Substitutions in a minibinder against endoribonuclease YbeY

The target was endoribonuclease YbeY from Cyanobacteriota.

Target sequence: MDVEVNIEISPSIAQPPVTSELLHQWFCTWLKSIDLPPASAYELSLRLTDNQEIQSFNAQYRQQDRPTDVLAFAALETETPLLPGTEDPLYLGDLMISVEIARDQAKEQGHSEIVELAWLSAHGLLHLLGWDHPDEESLQAMWIKQESLLVQVGLELGTSGGCQIL

Starting binder, a 63-residue minibinder: MVSKETLISFLSTFAKQEIAIILPDEEGRPLYEGDNYKAALESVSEEELHAKVMKRYPKVKYR

Folding the sequences together gives this model.
Amino acid sequence: MDVEVNIEISPSIAQPPVTSELLHQWFCTWLKSIDLPPASAYELSLRLTDNQEIQSFNAQYRQQDRPTDVLAFAALETETPLLPGTEDPLYLGDLMISVEIARDQAKEQGHSEIVELAWLSAHGLLHLLGWDHPDEESLQAMWIKQESLLVQVGLELGTSGGCQIL
Amino acid sequence: MVSKETLISFLSTFAKQEIAIILPDEEGRPLYEGDNYKAALESVSEEELHAKVMKRYPKVKYR
Repeated sequence: MDVEVNIEISPSIAQPPVTSELLHQWFCTWLKSIDLPPASAYELSLRLTDNQEIQSFNAQYRQQDRPTDVLAFAALETETPLLPGTEDPLYLGDLMISVEIARDQAKEQGHSEIVELAWLSAHGLLHLLGWDHPDEESLQAMWIKQESLLVQVGLELGTSGGCQIL
Repeated sequence: MVSKETLISFLSTFAKQEIAIILPDEEGRPLYEGDNYKAALESVSEEELHAKVMKRYPKVKYR
């Protein structure tokens, strides 16, 4: 299985808490463990950014003029998903994550910024794969899966502060 | 509120084949060949580019 992860970190993020290499390792590990549509290779992209930029996208594409922690542009849920050729990867979509909100949420929850970024990255990935949380049962199923993904990369949430309510 | 420059920067991380779907010509074919999709993105007005992205992704997901 070949996995292509395109990582971009906004210049406005002076000291990102993770490297592009670490993020790439997370997504590669996770995609090897998850049931995926059949393809020889997979591709996704992630942009780490600030509150101002993600707020502008949230306002433009969700009509919510406020920052948010993660946005997911899920290519598999579009009307005409790309069909992979023999050499072309299956495109899963694009993620945008605010490092500034991740830092605030890590402080509030009492865990590291690395753990919070992994939590948000896993959440975004599940959205790219067609997961959603319209009710409490689906939200809890999604959180349980996110926790499993964190364990796969050697991370864990604390027992008392691990689960986030959206 | 997203400037054209910011949107093009973001779209530059998308797969090239996805950009071809976002920017078809009048016959539904890509407006560019090979790796020259940035010129095609710049040829489209800011308003039209946003409309094309919204048409492709009518439900952007969030946490």

Every structure and binding effect I describe was predicted by computation rather than measured.

We began with T6K, in the binder's first helix, where Thr6 rested against the target's Glu53 and Phe57. With this substitution, predicted binding came out about equal to that of the starting design, which remained the parent. The lysine only grazed those residues, so close packing here may matter little.

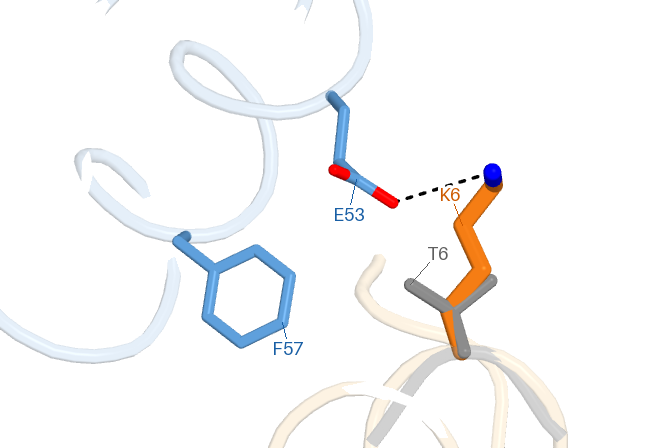
T6K beside the target's Glu53 and Phe57, with the old side chain gray, the new one orange and target residues blue. Only one of the repeated predictions is pictured each time, with dashes for its possible hydrogen bonds; the text goes by what most predictions agree on, which may be fewer bonds.

Next came A15S/M54K. The binder's Ala15, in a loop, touched the target's Tyr91, and Met54, in the fourth helix, touched its Tyr61. This variant was a stronger predicted hit and became the parent. Serine kept the Tyr91 contact, while lysine lay against the target's Gln60 as well as Tyr61. Lysine's long stem and polar tip may suit that partly polar surface, though either substitution could have been responsible.

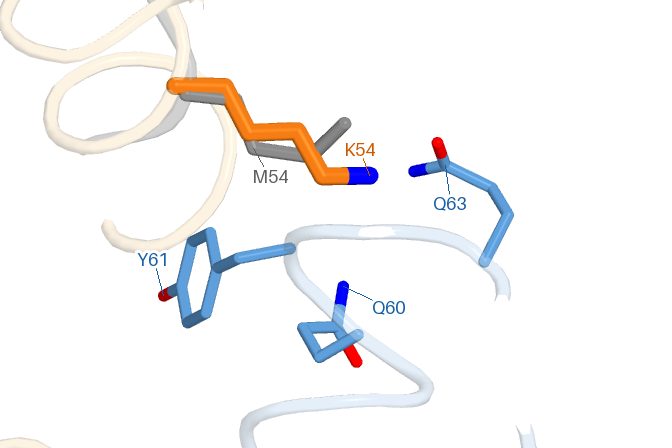
M54K with the target's Gln60, Tyr61 and Gln63.

Y57W/Y62D changed the binder's C-terminal loop. Tyr57 lay across the target's Phe73, Ala74, Ala75 and Thr78, while Tyr62 leaned on the target's Arg62 and made a backbone hydrogen bond to its His127. There was reason to expect much weaker binding from this pair. Aspartate gained a salt bridge to Arg62 and a hydrogen bond to the target's Thr68, but tryptophan lost both alanines. Perhaps the larger ring fitted poorly, or the new polar bonds could not replace an aromatic side chain.

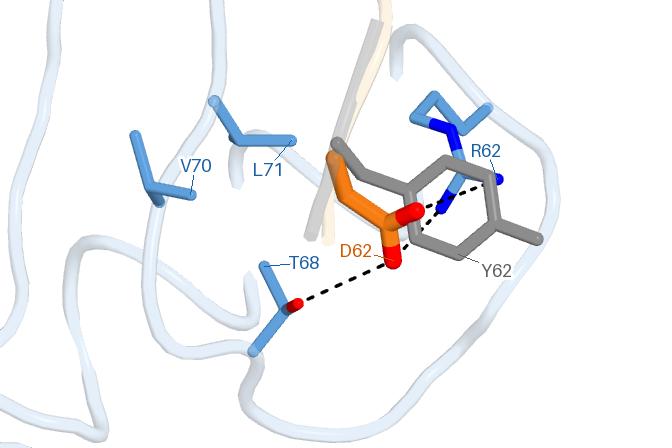
Y62D with the target's Arg62, Thr68, Val70 and Leu71.

In L7D/R63Q, the binder's Leu7, in the first helix, had only brushed the target's Phe57 and Tyr61. Its terminal Arg63 had formed a salt bridge with the target's Asp69 and a backbone hydrogen bond to His133. If I had to sum up the prediction, it would be "far worse." No reliable binding arrangement emerged, so I can only suggest that adding a charge beside aromatic rings, removing the salt bridge, or both did the damage.

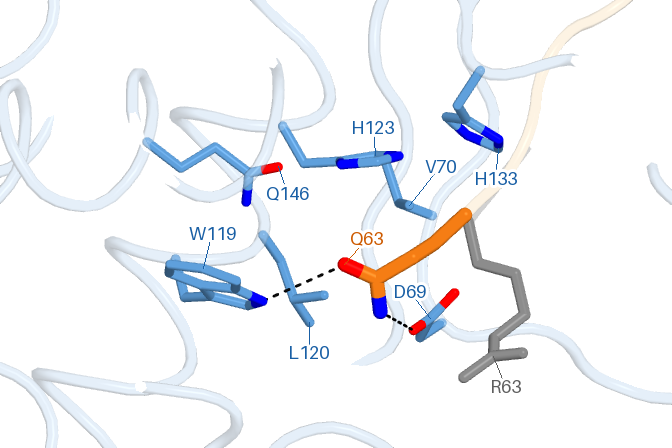
R63Q with nearby target residues including Asp69, His123 and His133.

F14N/V60L altered two binder loop residues. Phe14 sat against the target's Phe73, Tyr91 and Asp94, and Val60 against its Arg62, Leu71 and Phe73. The binder bearing this pair was predicted to stick less well than the parent. Leucine kept valine's partners and added the target's Tyr61, while asparagine offered only a hydrogen bond to Asp94. Lost aromatic packing was a plausible cause, although leucine's extra bulk may have contributed.

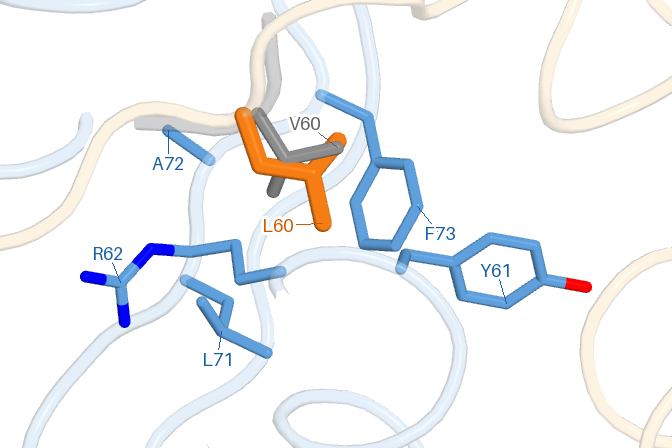
V60L with the target's Tyr61, Arg62, Leu71 and Phe73.

Then came I21F/R63I. The binder's Ile21, in the second helix, touched the target's Leu82, and Arg63 paired with the target's Asp69. With these substitutions, computed binding came out weaker than the parent's. Phenylalanine met the target's Thr80 instead of Leu82. Isoleucine touched the target's Asp69 and His123, but both the salt bridge and the bond to His133 were gone. A hydrocarbon side chain probably made a poor partner for an acid, though the pairing left that unproven.

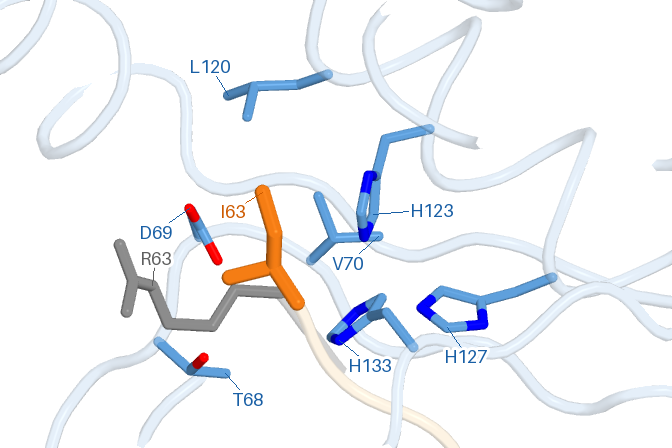
R63I with target residues including Asp69, His123 and His133.

F10W/E18Y enlarged two binder side chains. Phe10, in the first helix, nestled among the target's Phe57, Phe73, Asp94 and Met96, and Glu18, in the second, rested on its Tyr91. This variant was a far weaker predicted hit than the parent. Both new rings kept the old partners, while the binder's Thr13 lost a hydrogen bond to Asp94 and its fourth helix lost some packing. Those changes did not clearly explain so large a drop or single out either substitution.

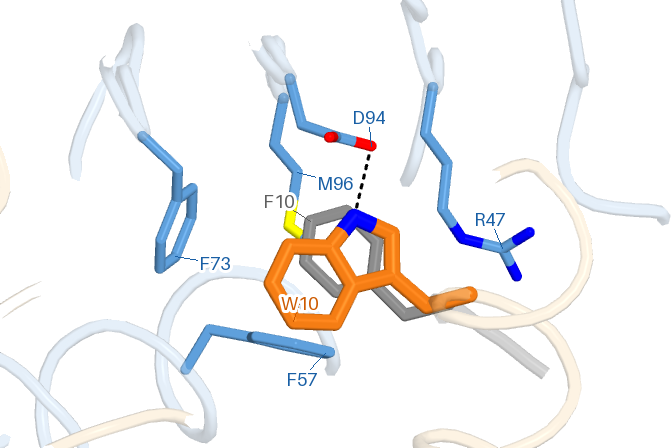
F10W with the target's Arg47, Phe57, Phe73, Asp94 and Met96.

L7V shortened the binder's Leu7, which lay just within reach of the target's Phe57 and Tyr61. There was reason to expect that this weakened binding. Valine still skimmed both rings, but the binder's His50 stopped packing against Tyr61. Leucine may have helped position the binder's helices, a job for which valine, with its lower helix propensity, could be less suited.

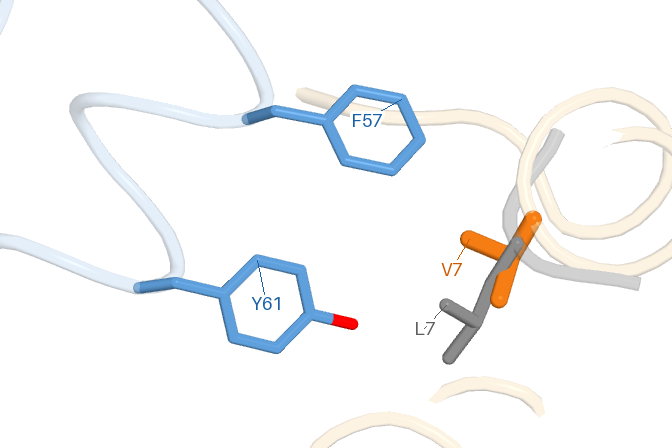
L7V with the target's Phe57 and Tyr61.

F10V/R63Q replaced the binder's Phe10, seated in the patch around the target's Phe73, and Arg63, the partner of the target's Asp69. In short, the prediction was much worse. Valine reached the target's Arg47 and Phe57 but lost Phe73, Asp94 and Met96, and glutamine made a hydrogen bond to Asp69 in place of the salt bridge. An underfilled hydrophobic patch and a missing charge could both have contributed.

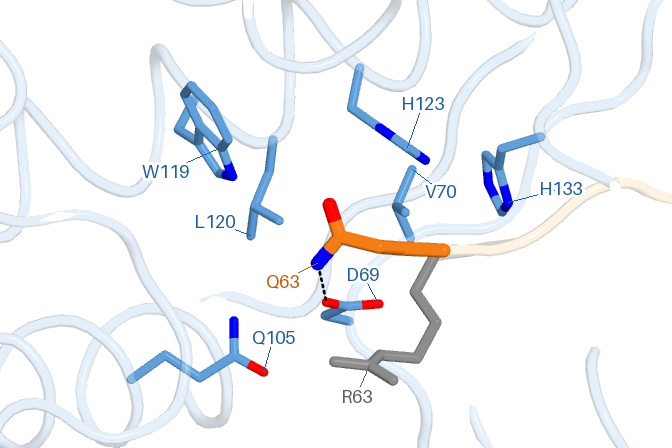
R63Q with target residues including Asp69, Gln105, His123 and His133.

In I21V/P24R, the binder's Ile21 had touched the target's Leu82, whereas Pro24, in a loop, had no lasting contact with the target. The binder bearing this pair was predicted to stick better and became the parent, carrying A15S/M54K along. Valine still met Leu82, and arginine found no consistent partner. The contacts did not explain the gain, which might have come from the binder's own conformation or charge.

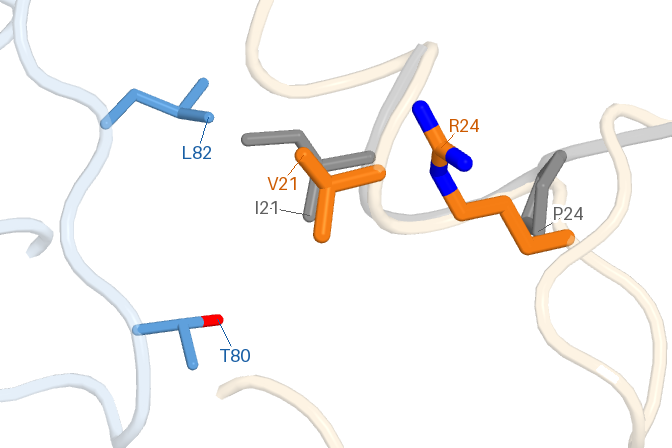
I21V/P24R with the target's Thr80 and Leu82.

We moved to F14R/R56N. The binder's Phe14 lay against the target's Phe73, Tyr91 and Asp94, while Arg56, in the fourth helix, hydrogen-bonded to the target's Thr78 and Thr80, including the latter's backbone. With these substitutions, predicted binding came out far weaker than the parent's. The variant could not be placed reliably on the target. Asparagine may have been too short to reach the threonines, and arginine may have been a poor replacement for the ring.

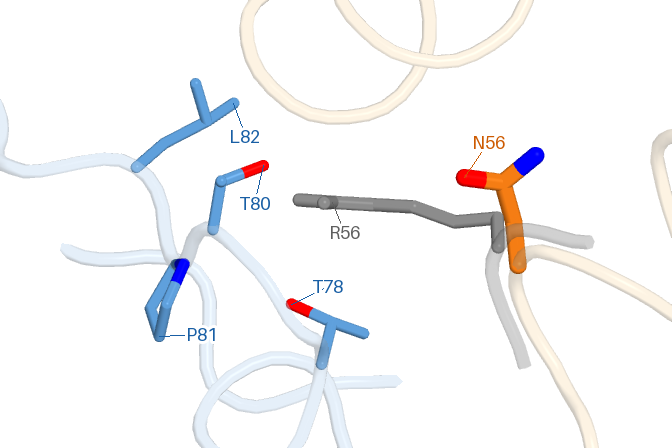
R56N, with the variant laid onto the earlier design's pose, beside the target's Thr78, Thr80, Pro81 and Leu82.

V21Q/R56L changed two binder residues facing one stretch of the target, Val21 at Leu82 and Arg56 at Thr78 and Thr80. This variant was a much weaker predicted hit than the parent. Glutamine made no persistent contact, and leucine touched Thr78 but made none of arginine's hydrogen bonds. Both Arg56 replacements had now fared badly, suggesting a need for a long hydrogen-bond donor, although neither was tested alone.

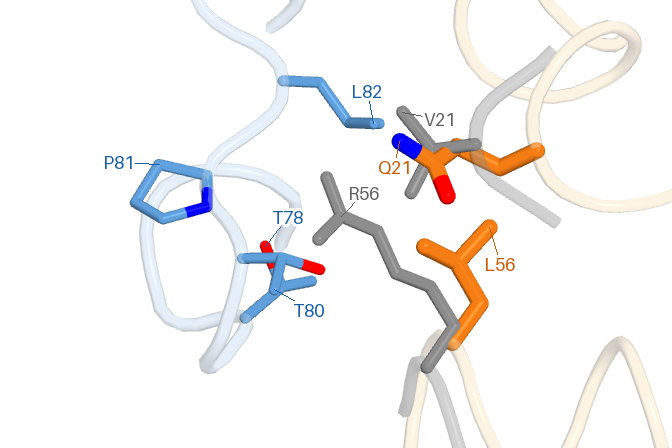
V21Q/R56L with the target's Thr78, Thr80, Pro81 and Leu82.

F14R/E18D involved the binder's Phe14 and Glu18, which both touched the target's Tyr91, with Phe14 also reaching Phe73 and Asp94. There was reason to expect far weaker binding. Arginine formed a salt bridge with Asp94 but left both rings, while aspartate brought its negative charge close to that same acid. The binder's Thr13 also lost hydrogen bonds to the target's Ser45 and Asp94. Lost packing and charge repulsion may have outweighed the new bridge.

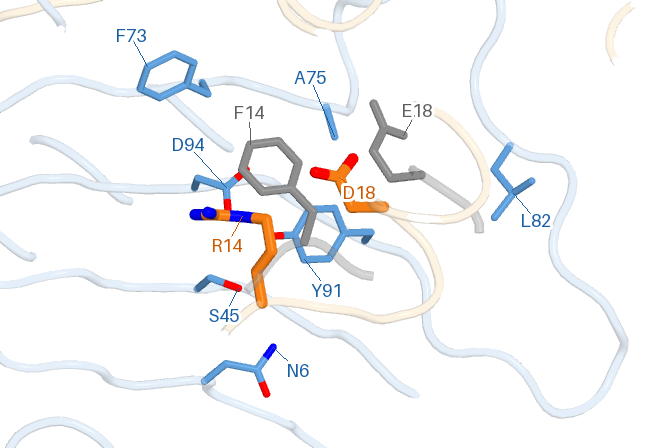
F14R/E18D with target residues including Phe73, Tyr91 and Asp94.

L7M returned to the binder's Leu7 and its glancing contact with the target's Phe57 and Tyr61. In a word, the prediction was worse. Methionine actually packed against both rings, so more contact did not account for the result. Since valine had also fallen short, leucine's particular shape may have mattered to the binder's own packing.

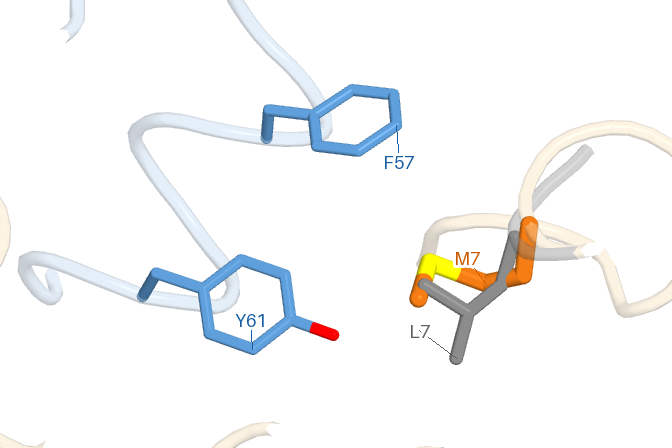
L7M with the target's Phe57 and Tyr61.

F10W was then tried alone, where the binder's Phe10 met the target's Phe57, Phe73, Asp94 and Met96. The binder bearing it was predicted to stick better and became the parent. Tryptophan kept those partners, added the target's Arg47 and Tyr61, and hydrogen-bonded to Asp94. Its broad ring and NH donor seemed to suit a hydrophobic patch edged by an acid. This pointed to E18Y, or the combination, as the trouble in F10W/E18Y, though that variant had a different parent.

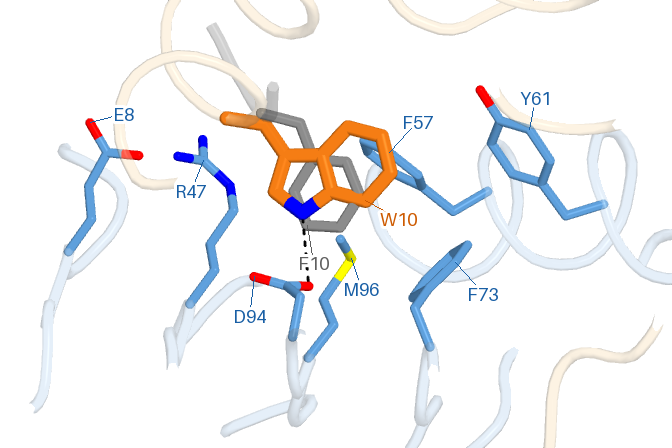
F10W with target residues including Arg47, Phe57, Tyr61, Phe73, Asp94 and Met96.

In Q17I/K54R, the binder's Gln17, in the second helix, had hydrogen-bonded to the target's Asp88. Lys54 had packed against the target's Gln60 and Tyr61 and bonded to the Gln60 backbone. With this pair, computed binding came out far weaker than the parent's. Neither new residue held a contact, the binder shifted on the target, and its Arg56 lost the bonds to the target's Thr80. The two original polar contacts may have helped hold the binder in position.

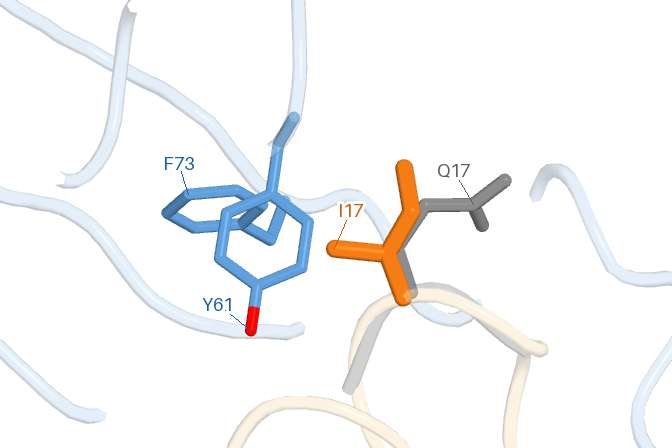
Q17I, with the old binder laid onto the new pose, beside the target's Tyr61 and Phe73.

H50N/V53I altered the binder's fourth helix. His50 and Val53 both rested on the target's Tyr61, with His50 also hydrogen-bonding to it and touching Gln60. This variant was a weaker predicted hit than the parent. Asparagine kept the hydrogen bond but lost the packing on Tyr61, as did the binder's Trp10, while isoleucine stayed in contact. The tyrosine may have been better enclosed by the original pair.

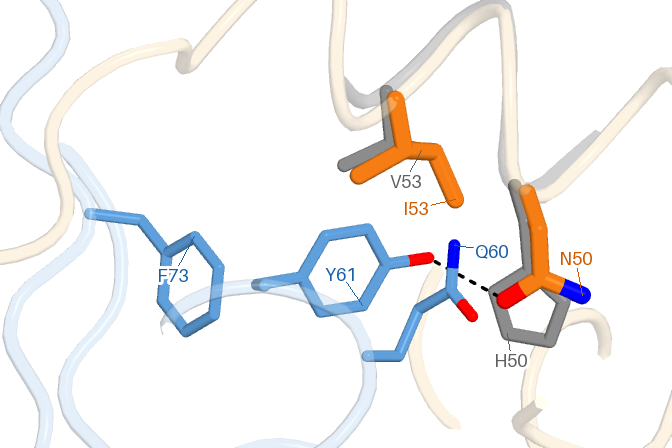
H50N/V53I with the target's Gln60, Tyr61 and Phe73.

E18K/Y62F replaced the binder's Glu18, beside the target's Tyr91, and Tyr62, which contacted the target's Arg62 and His127. There was reason to expect much weaker binding. Lysine added a salt bridge to the target's Asp94 and phenylalanine kept tyrosine's contacts, so these sites did not explain the drop. Elsewhere the binder's Thr6, Ser9 and Trp10 each lost a contact, hinting that the first helix had been disturbed.

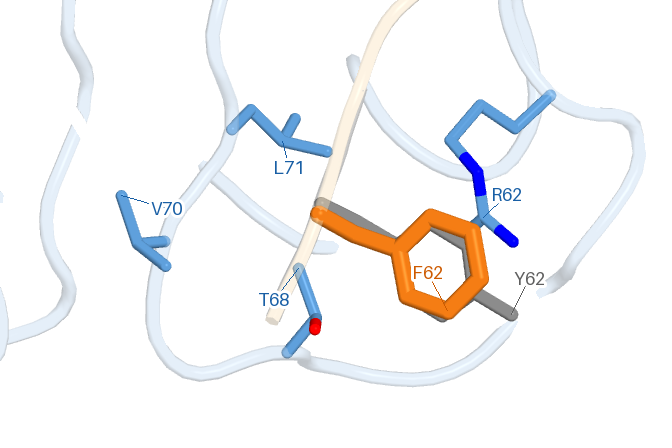
Y62F with the target's Arg62, Thr68, Val70 and Leu71.

The best design overall carried F10W/A15S/I21V/P24R/M54K. It was predicted to bind far better than the starting design, with a confidently modelled interface.

Final binder: MVSKETLISWLSTFSKQEIAVILRDEEGRPLYEGDNYKAALESVSEEELHAKVKKRYPKVKYR

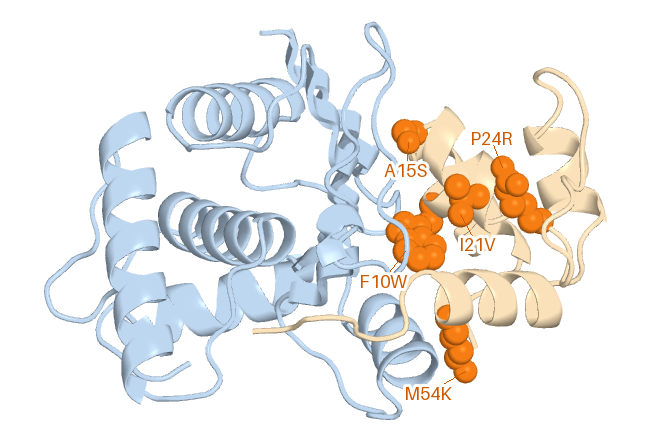
The whole final complex, with the target pale blue, the binder pale orange and side chains that differ from the start as orange spheres.

So what did this target want? The predictions favored a large aromatic at binder position 10, best of all tryptophan, covering the target's Phe57, Phe73 and Met96 and bonding to Asp94. They also favored leucine at binder position 7, despite its slight contact. Those preferences rested on single substitutions, whereas the rest were inferred from pairs and contacts.

Around that center, the predictions favored keeping the binder's Phe14 by the target's Tyr91, its Tyr57 and Val60 on the target's Phe73, and its His50, Val53 and Lys54 around the target's Tyr61. Farther out, they favored polar side chains, with the binder's Gln17 at the target's Asp88, Arg56 at the target's Thr78 and Thr80, and Arg63 by the target's Asp69. The binder's Lys61, never varied, formed salt bridges with the target's Glu77 and Asp132. Binder position 6 tolerated lysine, and position 21 did best with a small aliphatic side chain.

The predictions argued against shrinking the binder's ring at position 10, replacing either anchoring arginine, or changing its Glu18 or Tyr62. Above all, they gave no support to trading a well-seated aromatic ring for a new salt bridge or hydrogen bond, since every variant that did so had weaker predicted binding.